# A nanobody interface with a halobacterial peroxiredoxin

The target is a thioredoxin-dependent peroxiredoxin from Halobacteria, a member of an enzyme family that reduces peroxides. The binder is a nanobody (VHH).

Target sequence: MTLDEGSDAPTVTAPNQDGEAVSLEFDEPTVVYFYPKDDTPGCTIEANQFQREYETYRDAGVDVYGVSRDDVDSHDSFCQQEGLEFDLLADPDAEIADAFDVELRDSGVTTRTTFFLADGEVKAVYESVDPDGHARDILLDALDDGLVSLPE

Starting nanobody sequence: ELQLVESGGGLVQAGGSLTVSCAASGFKFHRYDMGWSRQAPGKERELVAAITPFGITTYADTVKGRFTISRDNAKNTLYLQMNSLKPEDTAMYYCAASSKNSYPWTLSSFDYWGQGTQVTVSG

Predicted starting complex, target first:
């Protein structure tokens, strides 16, 4: 069972694609999206679309993190190939996935699940995500719900 | 019901300018990618310009630098400002909306279309 809206956000400490430790308490608006595996077609679509929307995400004050069980070296290659400016967090032991109660597939990879977090709390949960259009939908939902705003 | 109604078409001389508009209703306009396509006599329909809810635009190479797509989310209205018009721009111009929150960079990305407004460039 994935964490519900209104749950306290888990704290996260994990290396990013550069091997640097990232610690998140989710006080500021943040999207964490779980995806199965680097360099696969659906995951590439999702990452590229988050990158395409990333300037708007920053304008709205929303950080973006991708999470998979791939290691730091895989994330580094994926970020360079696709030109990603947001961080990918390495979760090879599924510790972040476990903290968010994200379901694993039979192959051991995470299901495609996304959380919007703010004020230390889960504000929205997206399960069984279709990667095409997802990055834009999240931001539009957050704006419609009044969770964030864009500069005039 | 989702409706897209174009207006502002007409006859204009080569080198002139014209703005066409599209009034949208029946959906949350501010959440949709919008676009303009055109179809000239004897030609296939082509995507002319598209714009995201956040104002990110794309243009066909044939109109880049001459046409400007814009939207007014408060008025549920899409615009196409056409400058330096050429006879080759003569076409029926169609307003389009995408019902999916996806990357709308092809003609097939758009699910809904208006009836069109004729632009004729003479001379």
């Amino acid at each position: 069972m994935t964490l519900d809206e209104g749950s306290d956000a888990p704290t996260v400490t994990a290396p990013n694609q550069d091997g640097e430790a990232v610690s998140l308490e989710f006080d500021e608006p943040t999207v964490v999206y779980f995806y199965p595996k680097d360099d696969t077609p659906g995951c590439t679509i999702e990452a590229n679309q988050f990158q395409r929307e990333y300037e708007t995400y920053r304008d709205a004050g929303v950080d973006v993190y991708g999470v998979s069980r791939d290691d730091v070296d895989s994330h580094d290659s994926f970020c360079q190939q696709e030109g990603l400016e947001f961080d990918l967090l390495a979760d090879p032991d599924a510790e972040i996935a476990d903290a968010f109660d994200v379901e694993l597939r039979d192959s051991g990879v995470t299901t495609r699940t996304t959380f919007f977090l703010a004020d230390g709390e889960v504000k929205a949960v997206y399960e069984s995500v279709d990667p095409d259009g997802h990055a834009r939908d999240i931001l539009l939902d957050a704006l419609d719900d009044g969770l964030v705003s864009l500069p005039e | 019901e989702l409706q897209l109604v174009e207006s502002g078409g007409g006859l204009v001389q080569a080198g002139g300018s014209l703005t066409v508009s599209c009034a949208a209703s029946g959906f949350k306009f501010h959440r949709y990618d919008m676009g303009w396509s055109r179809q000239a006599p004897g030609k296939e329909r082509e995507l002319v310009a598209a714009i995201t809810p956040f104002g990110i635009t794309t243009y066909a190479d044939t109109v880049k630098g001459r046409f400007t797509i814009s939207r007014d989310n408060a008025k549920n209205t899409l615009y196409l400002q056409m400058n330096s018009l050429k006879p080759e721009d003569t076409a029926m111009y169609y307003c389009a909306a995408s019902s999916k929150n996806s990357y709308p960079w092809t003609l097939s990305s758009f699910d809904y279309w208006g009836q069109g407004t004729q632009v004729t460039v003479s001379g």

Residues are numbered sequentially along each chain, not by an antibody convention. The site on the target is largely helical. One stretch presents Arg136, the hydrophobic Leu139, Leu140 and Leu143, and the acidic Asp137, Asp141 and Asp144. Another supplies Gln49, Arg52, Glu53 and Thr56, while loops add Asp130, Asp132, Gly133 and Leu150.

Every structure and every statement about binding here rests on computation rather than experiment. Each design is made from, and compared with, the best design so far, called the parent.

## CDR1 and the helical aspartates

The first design has phenylalanine in place of Arg31 in CDR1 and glycine in place of Ser102 in CDR3. In the parent, Arg31 forms salt bridges with target Asp141 and Asp144, lies against Leu140 and hydrogen-bonds to that leucine's backbone. Ser102 only grazes target Asp132 and Arg136. The design is predicted to bind far more weakly, and the model cannot place it reliably on the target. Lost charge pairing is a plausible cause, although this design alone cannot separate the two replacements.

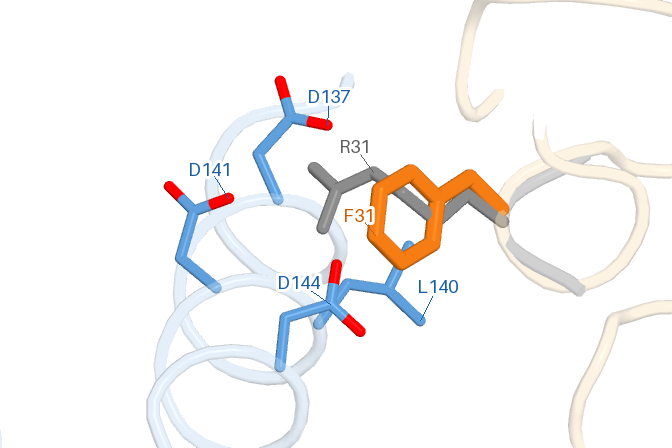
Phenylalanine (orange) in place of Arg31 (gray), with the variant laid onto the parent's pose and target Asp137, Leu140, Asp141 and Asp144 in blue. Throughout, dashed lines are the polar contacts of just the one model drawn; the discussion ignores those that don't recur across predictions.

The next design carries only phenylalanine in place of Arg31, the partner of those same aspartates and Leu140. It is expected to be a far weaker binder, again without a dependable pose. The replacement at position 31 is therefore sufficient for a large loss, probably because an aromatic ring offers the carboxylates neither charge nor hydrogen bonds. The starting design remains the parent.

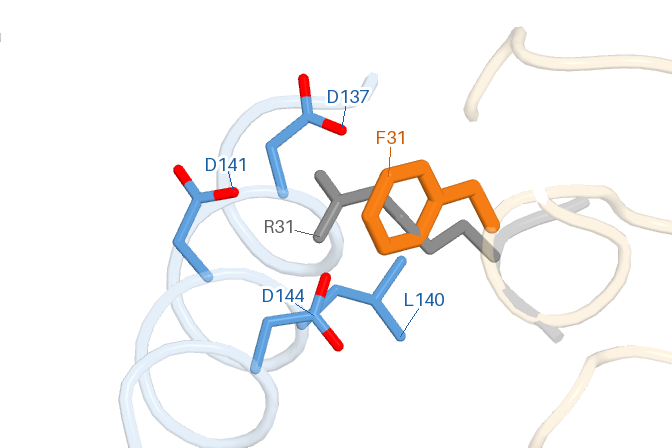
Phenylalanine in place of Arg31, overlaid on the parent's pose beside target Asp137, Leu140, Asp141 and Asp144.

## CDR2 and the surface around target Arg136 and Leu140

In CDR2, asparagine in place of Pro53 removes a ring that rests against target Arg136 and Leu140. The replacement is predicted to weaken binding greatly. No reliable complex emerges, but a flexible, polar residue may be a poor substitute for a compact ring that also restrains the loop.

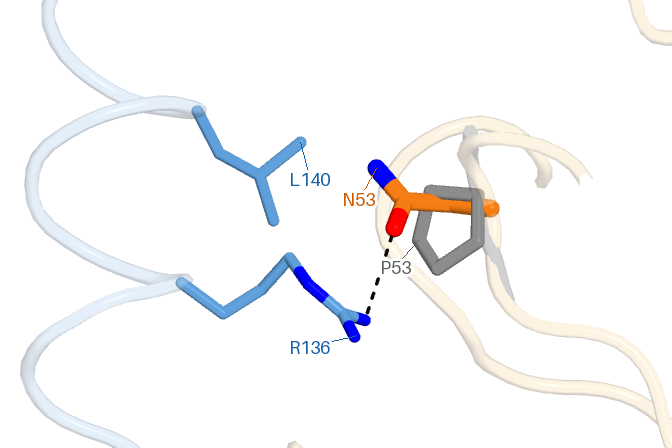
Asparagine in place of Pro53, with target Arg136 and Leu140.

Tryptophan in place of Pro53 presents a much larger nonpolar surface where the proline meets Arg136 and Leu140. This design underperforms in silico by a wide margin, and its contacts cannot be assigned with confidence. Hydrophobicity alone seems insufficient, and the indole may be too bulky for the space.

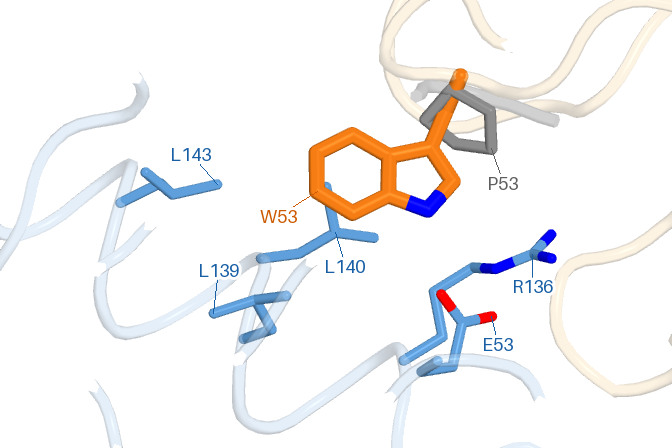
Tryptophan in place of Pro53, with target Glu53, Arg136, Leu139, Leu140 and Leu143.

Tyrosine in place of Pro53 brings an aromatic ring and a hydroxyl to the same contact. It is expected to reduce affinity sharply, and it yields no trustworthy pose. Since a small amide and both aromatics fare alike, the simplest inference is that the loop depends on proline's shape or backbone constraint. Pro53 is retained.

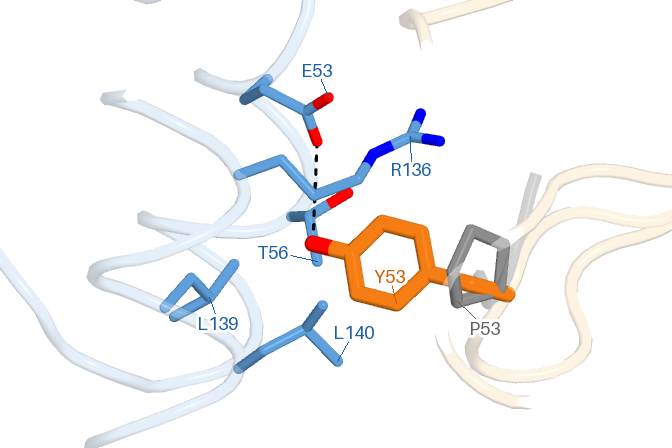
Tyrosine in place of Pro53, with target Glu53, Thr56, Arg136, Leu139 and Leu140.

Further along CDR2, threonine in place of the nanobody's Ile56 alters a residue that only brushes Arg52 and Thr56 of the target. The design is predicted to bind more tightly and becomes the parent. The new threonine makes no persistent target contact, and nanobody Pro53 loses its contact with Leu140, so the contacts do not explain the gain. A smaller, polar residue may simply suit this peripheral position.

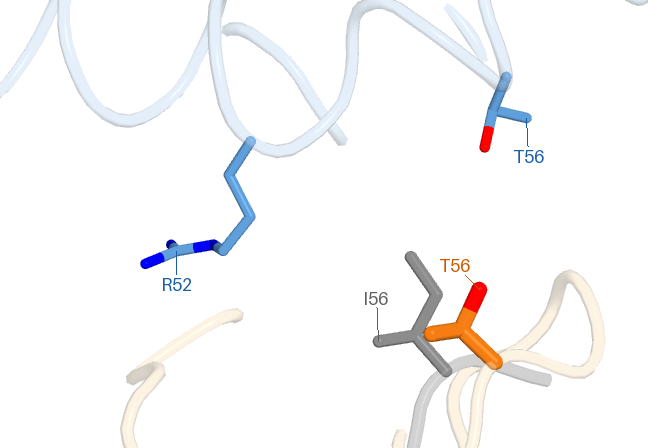
Threonine in place of nanobody Ile56, with the target's Arg52 and Thr56.

Isoleucine in place of Phe54 exchanges an aromatic ring for a branched aliphatic chain. In the parent, the ring nestles among target Thr56, Arg136, Leu139, Leu140 and Leu150. A far weaker binder is expected, and the replacement is discarded. The model finds no convincing arrangement for the complex, perhaps because isoleucine cannot span this broad, mostly nonpolar patch.

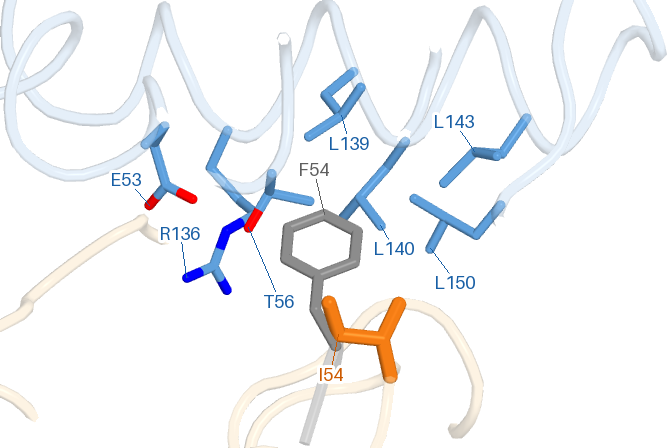
Isoleucine in place of Phe54, with target residues including Thr56, Arg136, Leu139, Leu140 and Leu150.

## CDR1 and CDR3 along the helices and adjoining loop

Lysine in place of Arg31 preserves the positive charge of a residue that pairs with target Asp141 and Asp144 and leans on Leu140. The design is predicted to bind much more weakly, so arginine stays. With no reliable pose, the reason is uncertain, but charge alone appears inadequate. Arginine's flat guanidinium reaches further than lysine's amine and can share hydrogen bonds among neighbouring carboxylates.

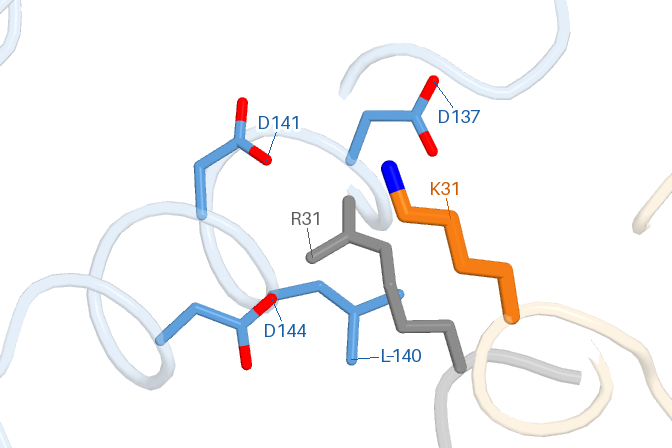
Lysine in place of Arg31, with target Asp137, Leu140, Asp141 and Asp144.

In CDR3, aspartate in place of Pro104 introduces a charge at a position with no lasting target contact. Predicted binding is essentially unchanged, and the parent is kept. The aspartate also stays clear of the target. Elsewhere, nanobody Pro53 regains its contact with Leu140, and nanobody Tyr103 touches and hydrogen-bonds to target Glu53. Additional modelled contacts thus need not mean a better design.

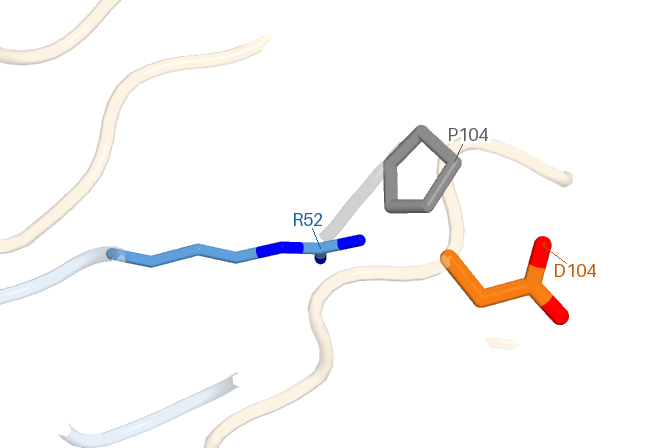
Aspartate in place of Pro104, with target Arg52.

Proline in place of Asn101 changes a CDR3 residue that, in the current parent, lies against target Arg136. This replacement is expected to enhance affinity and is carried forward alongside threonine at position 56. The proline meets both Gly133 and Arg136, and the neighbouring nanobody Lys100 gains a hydrogen bond to the backbone of target Asp132. The ring may hold CDR3 in a shape that fits the target loop.

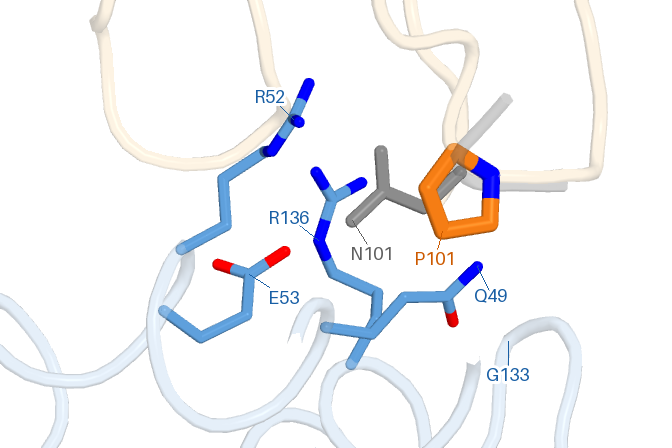
Proline in place of Asn101, with target Gln49, Arg52, Glu53, Gly133 and Arg136.

Lysine in place of Arg31 then recurs in this new parent, where the arginine forms salt bridges with target Asp137 as well as Asp141 and Asp144, and still touches Leu140. The design underperforms severely in silico and is set aside. It too lacks a credible pose, which supports the inference that the acidic cluster favors arginine's geometry.

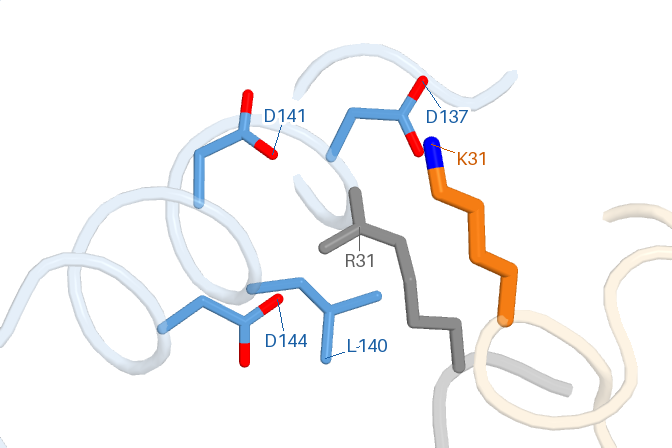
Lysine in place of Arg31 in the Pro101 parent, with target Asp137, Leu140, Asp141 and Asp144.

Glutamine in place of Asp33 neutralizes the CDR1 residue that forms a salt bridge with target Arg136. The design is predicted to bind about as tightly as the parent and is not adopted. Glutamine hydrogen-bonds to Arg136, which may compensate for the lost ion pair. Other changes run in both directions: nanobody Thr52 and Tyr103 gain contact with target Arg136 and Gln49, respectively, while nanobody Phe54 parts from Leu150 and Pro101 from Arg136.

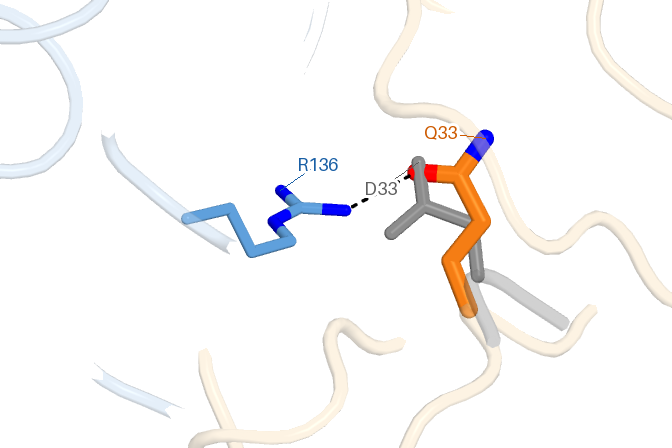
Glutamine in place of Asp33, with target Arg136.

Leucine in place of Lys100 removes the amine from a CDR3 residue that lies against target Asp132 and hydrogen-bonds to its backbone. This is predicted to weaken binding drastically, and lysine is kept. No well-defined complex is obtained. A nonpolar side chain is presumably ill suited to an acidic loop with an available backbone carbonyl.

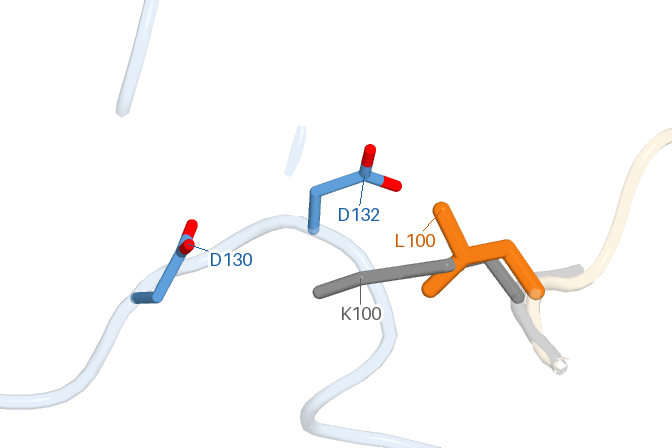
Leucine in place of Lys100, with target Asp130 and Asp132.

## The leucine patch and the far end of CDR3

Leucine in place of Phe54 alters the CDR2 residue that now contacts target Thr56, Arg136, Leu139, Leu140, Leu143 and Leu150. The result is expected to be a much weaker binder, leaving the parent unchanged. Leucine still reaches Thr56, Leu139 and Leu140, but not Arg136, Leu143 or Leu150. In CDR3, Lys100 also loses its hydrogen bond to target Asp132, and Pro101 its contact with Arg136. Together with the isoleucine design, this suggests that the patch needs the breadth of an aromatic ring, which may help seat the other loops.

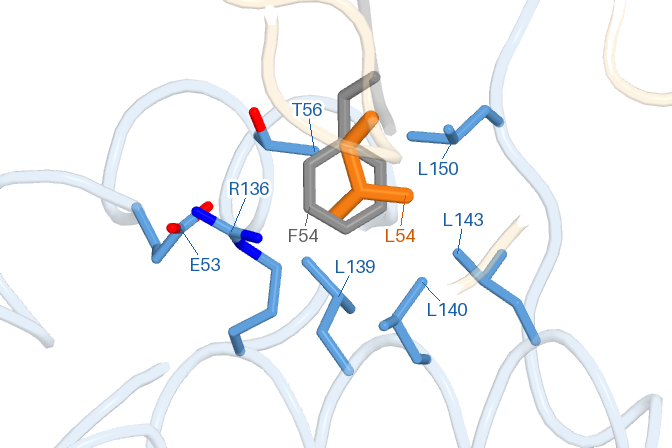
Leucine in place of Phe54, with target residues including Thr56, Arg136, Leu139, Leu140, Leu143 and Leu150.

Another design combines leucine in place of Trp105 with alanine in place of Ser108. Neither CDR3 residue touches the target consistently in the parent, although Trp105 lies against target Arg52 in the starting design. The pair is predicted to strengthen binding greatly, and both replacements are kept. Neither new side chain holds a target contact, but nanobody Tyr103 now rests against target Gln49 and Glu53. An indirect effect on CDR3 conformation is plausible, though the contacts do not establish it and neither replacement can be credited alone.

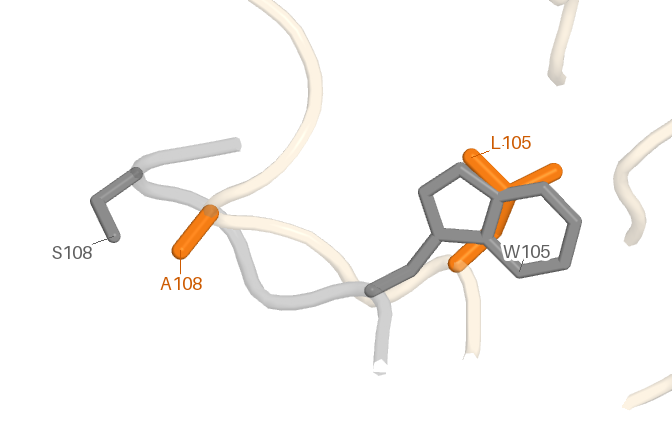
Leucine in place of Trp105 and alanine in place of Ser108, with no target residue near enough to be drawn.

## The assembled interface

This last design is the best overall and is predicted to bind far more tightly than the starting nanobody, with a confidently modelled interface. It carries threonine in place of Ile56, proline in place of Asn101, leucine in place of Trp105 and alanine in place of Ser108.

Final nanobody sequence: ELQLVESGGGLVQAGGSLTVSCAASGFKFHRYDMGWSRQAPGKERELVAAITPFGTTTYADTVKGRFTISRDNAKNTLYLQMNSLKPEDTAMYYCAASSKPSYPLTLASFDYWGQGTQVTVSG

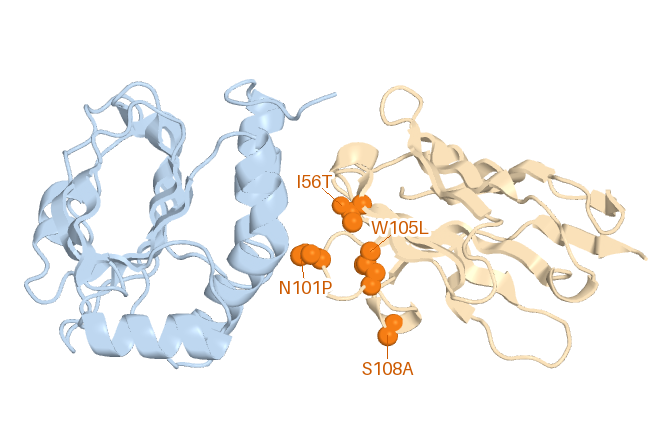
The final complex, with the target in pale blue, the nanobody in pale orange and the side chains that differ from the start as orange spheres.

The predictions favor a binder that covers the target's leucine patch and meets the acidic residues around it with positive charge. In CDR1, this means arginine at position 31, paired with target Asp137, Asp141 and Asp144, beside a His30 that hydrogen-bonds to Asp144. Position 33 accepts either aspartate or glutamine as a partner for target Arg136. In CDR2, the favored residues are proline at 53 against Arg136 and phenylalanine at 54 across the leucines, with threonine preferred to isoleucine at the peripheral position 56.

In CDR3, the models favor lysine at 100, which in the final complex forms a salt bridge with target Asp130 and a hydrogen bond to the Asp132 backbone, followed by proline at 101 against target Gly133 and Arg136. Nanobody Tyr103 covers target Gln49, Arg52 and Glu53 and hydrogen-bonds to the glutamate, while leucine at 105 and alanine at 108 are favored as a pair without steady contacts of their own. The predictions argue against lysine or phenylalanine at 31, asparagine or large aromatics at 53, smaller aliphatic side chains at 54, and leucine at 100. Even replacements that conserve charge or hydrophobicity are expected to reduce affinity sharply at positions 31 and 54, where side-chain shape appears to matter as well.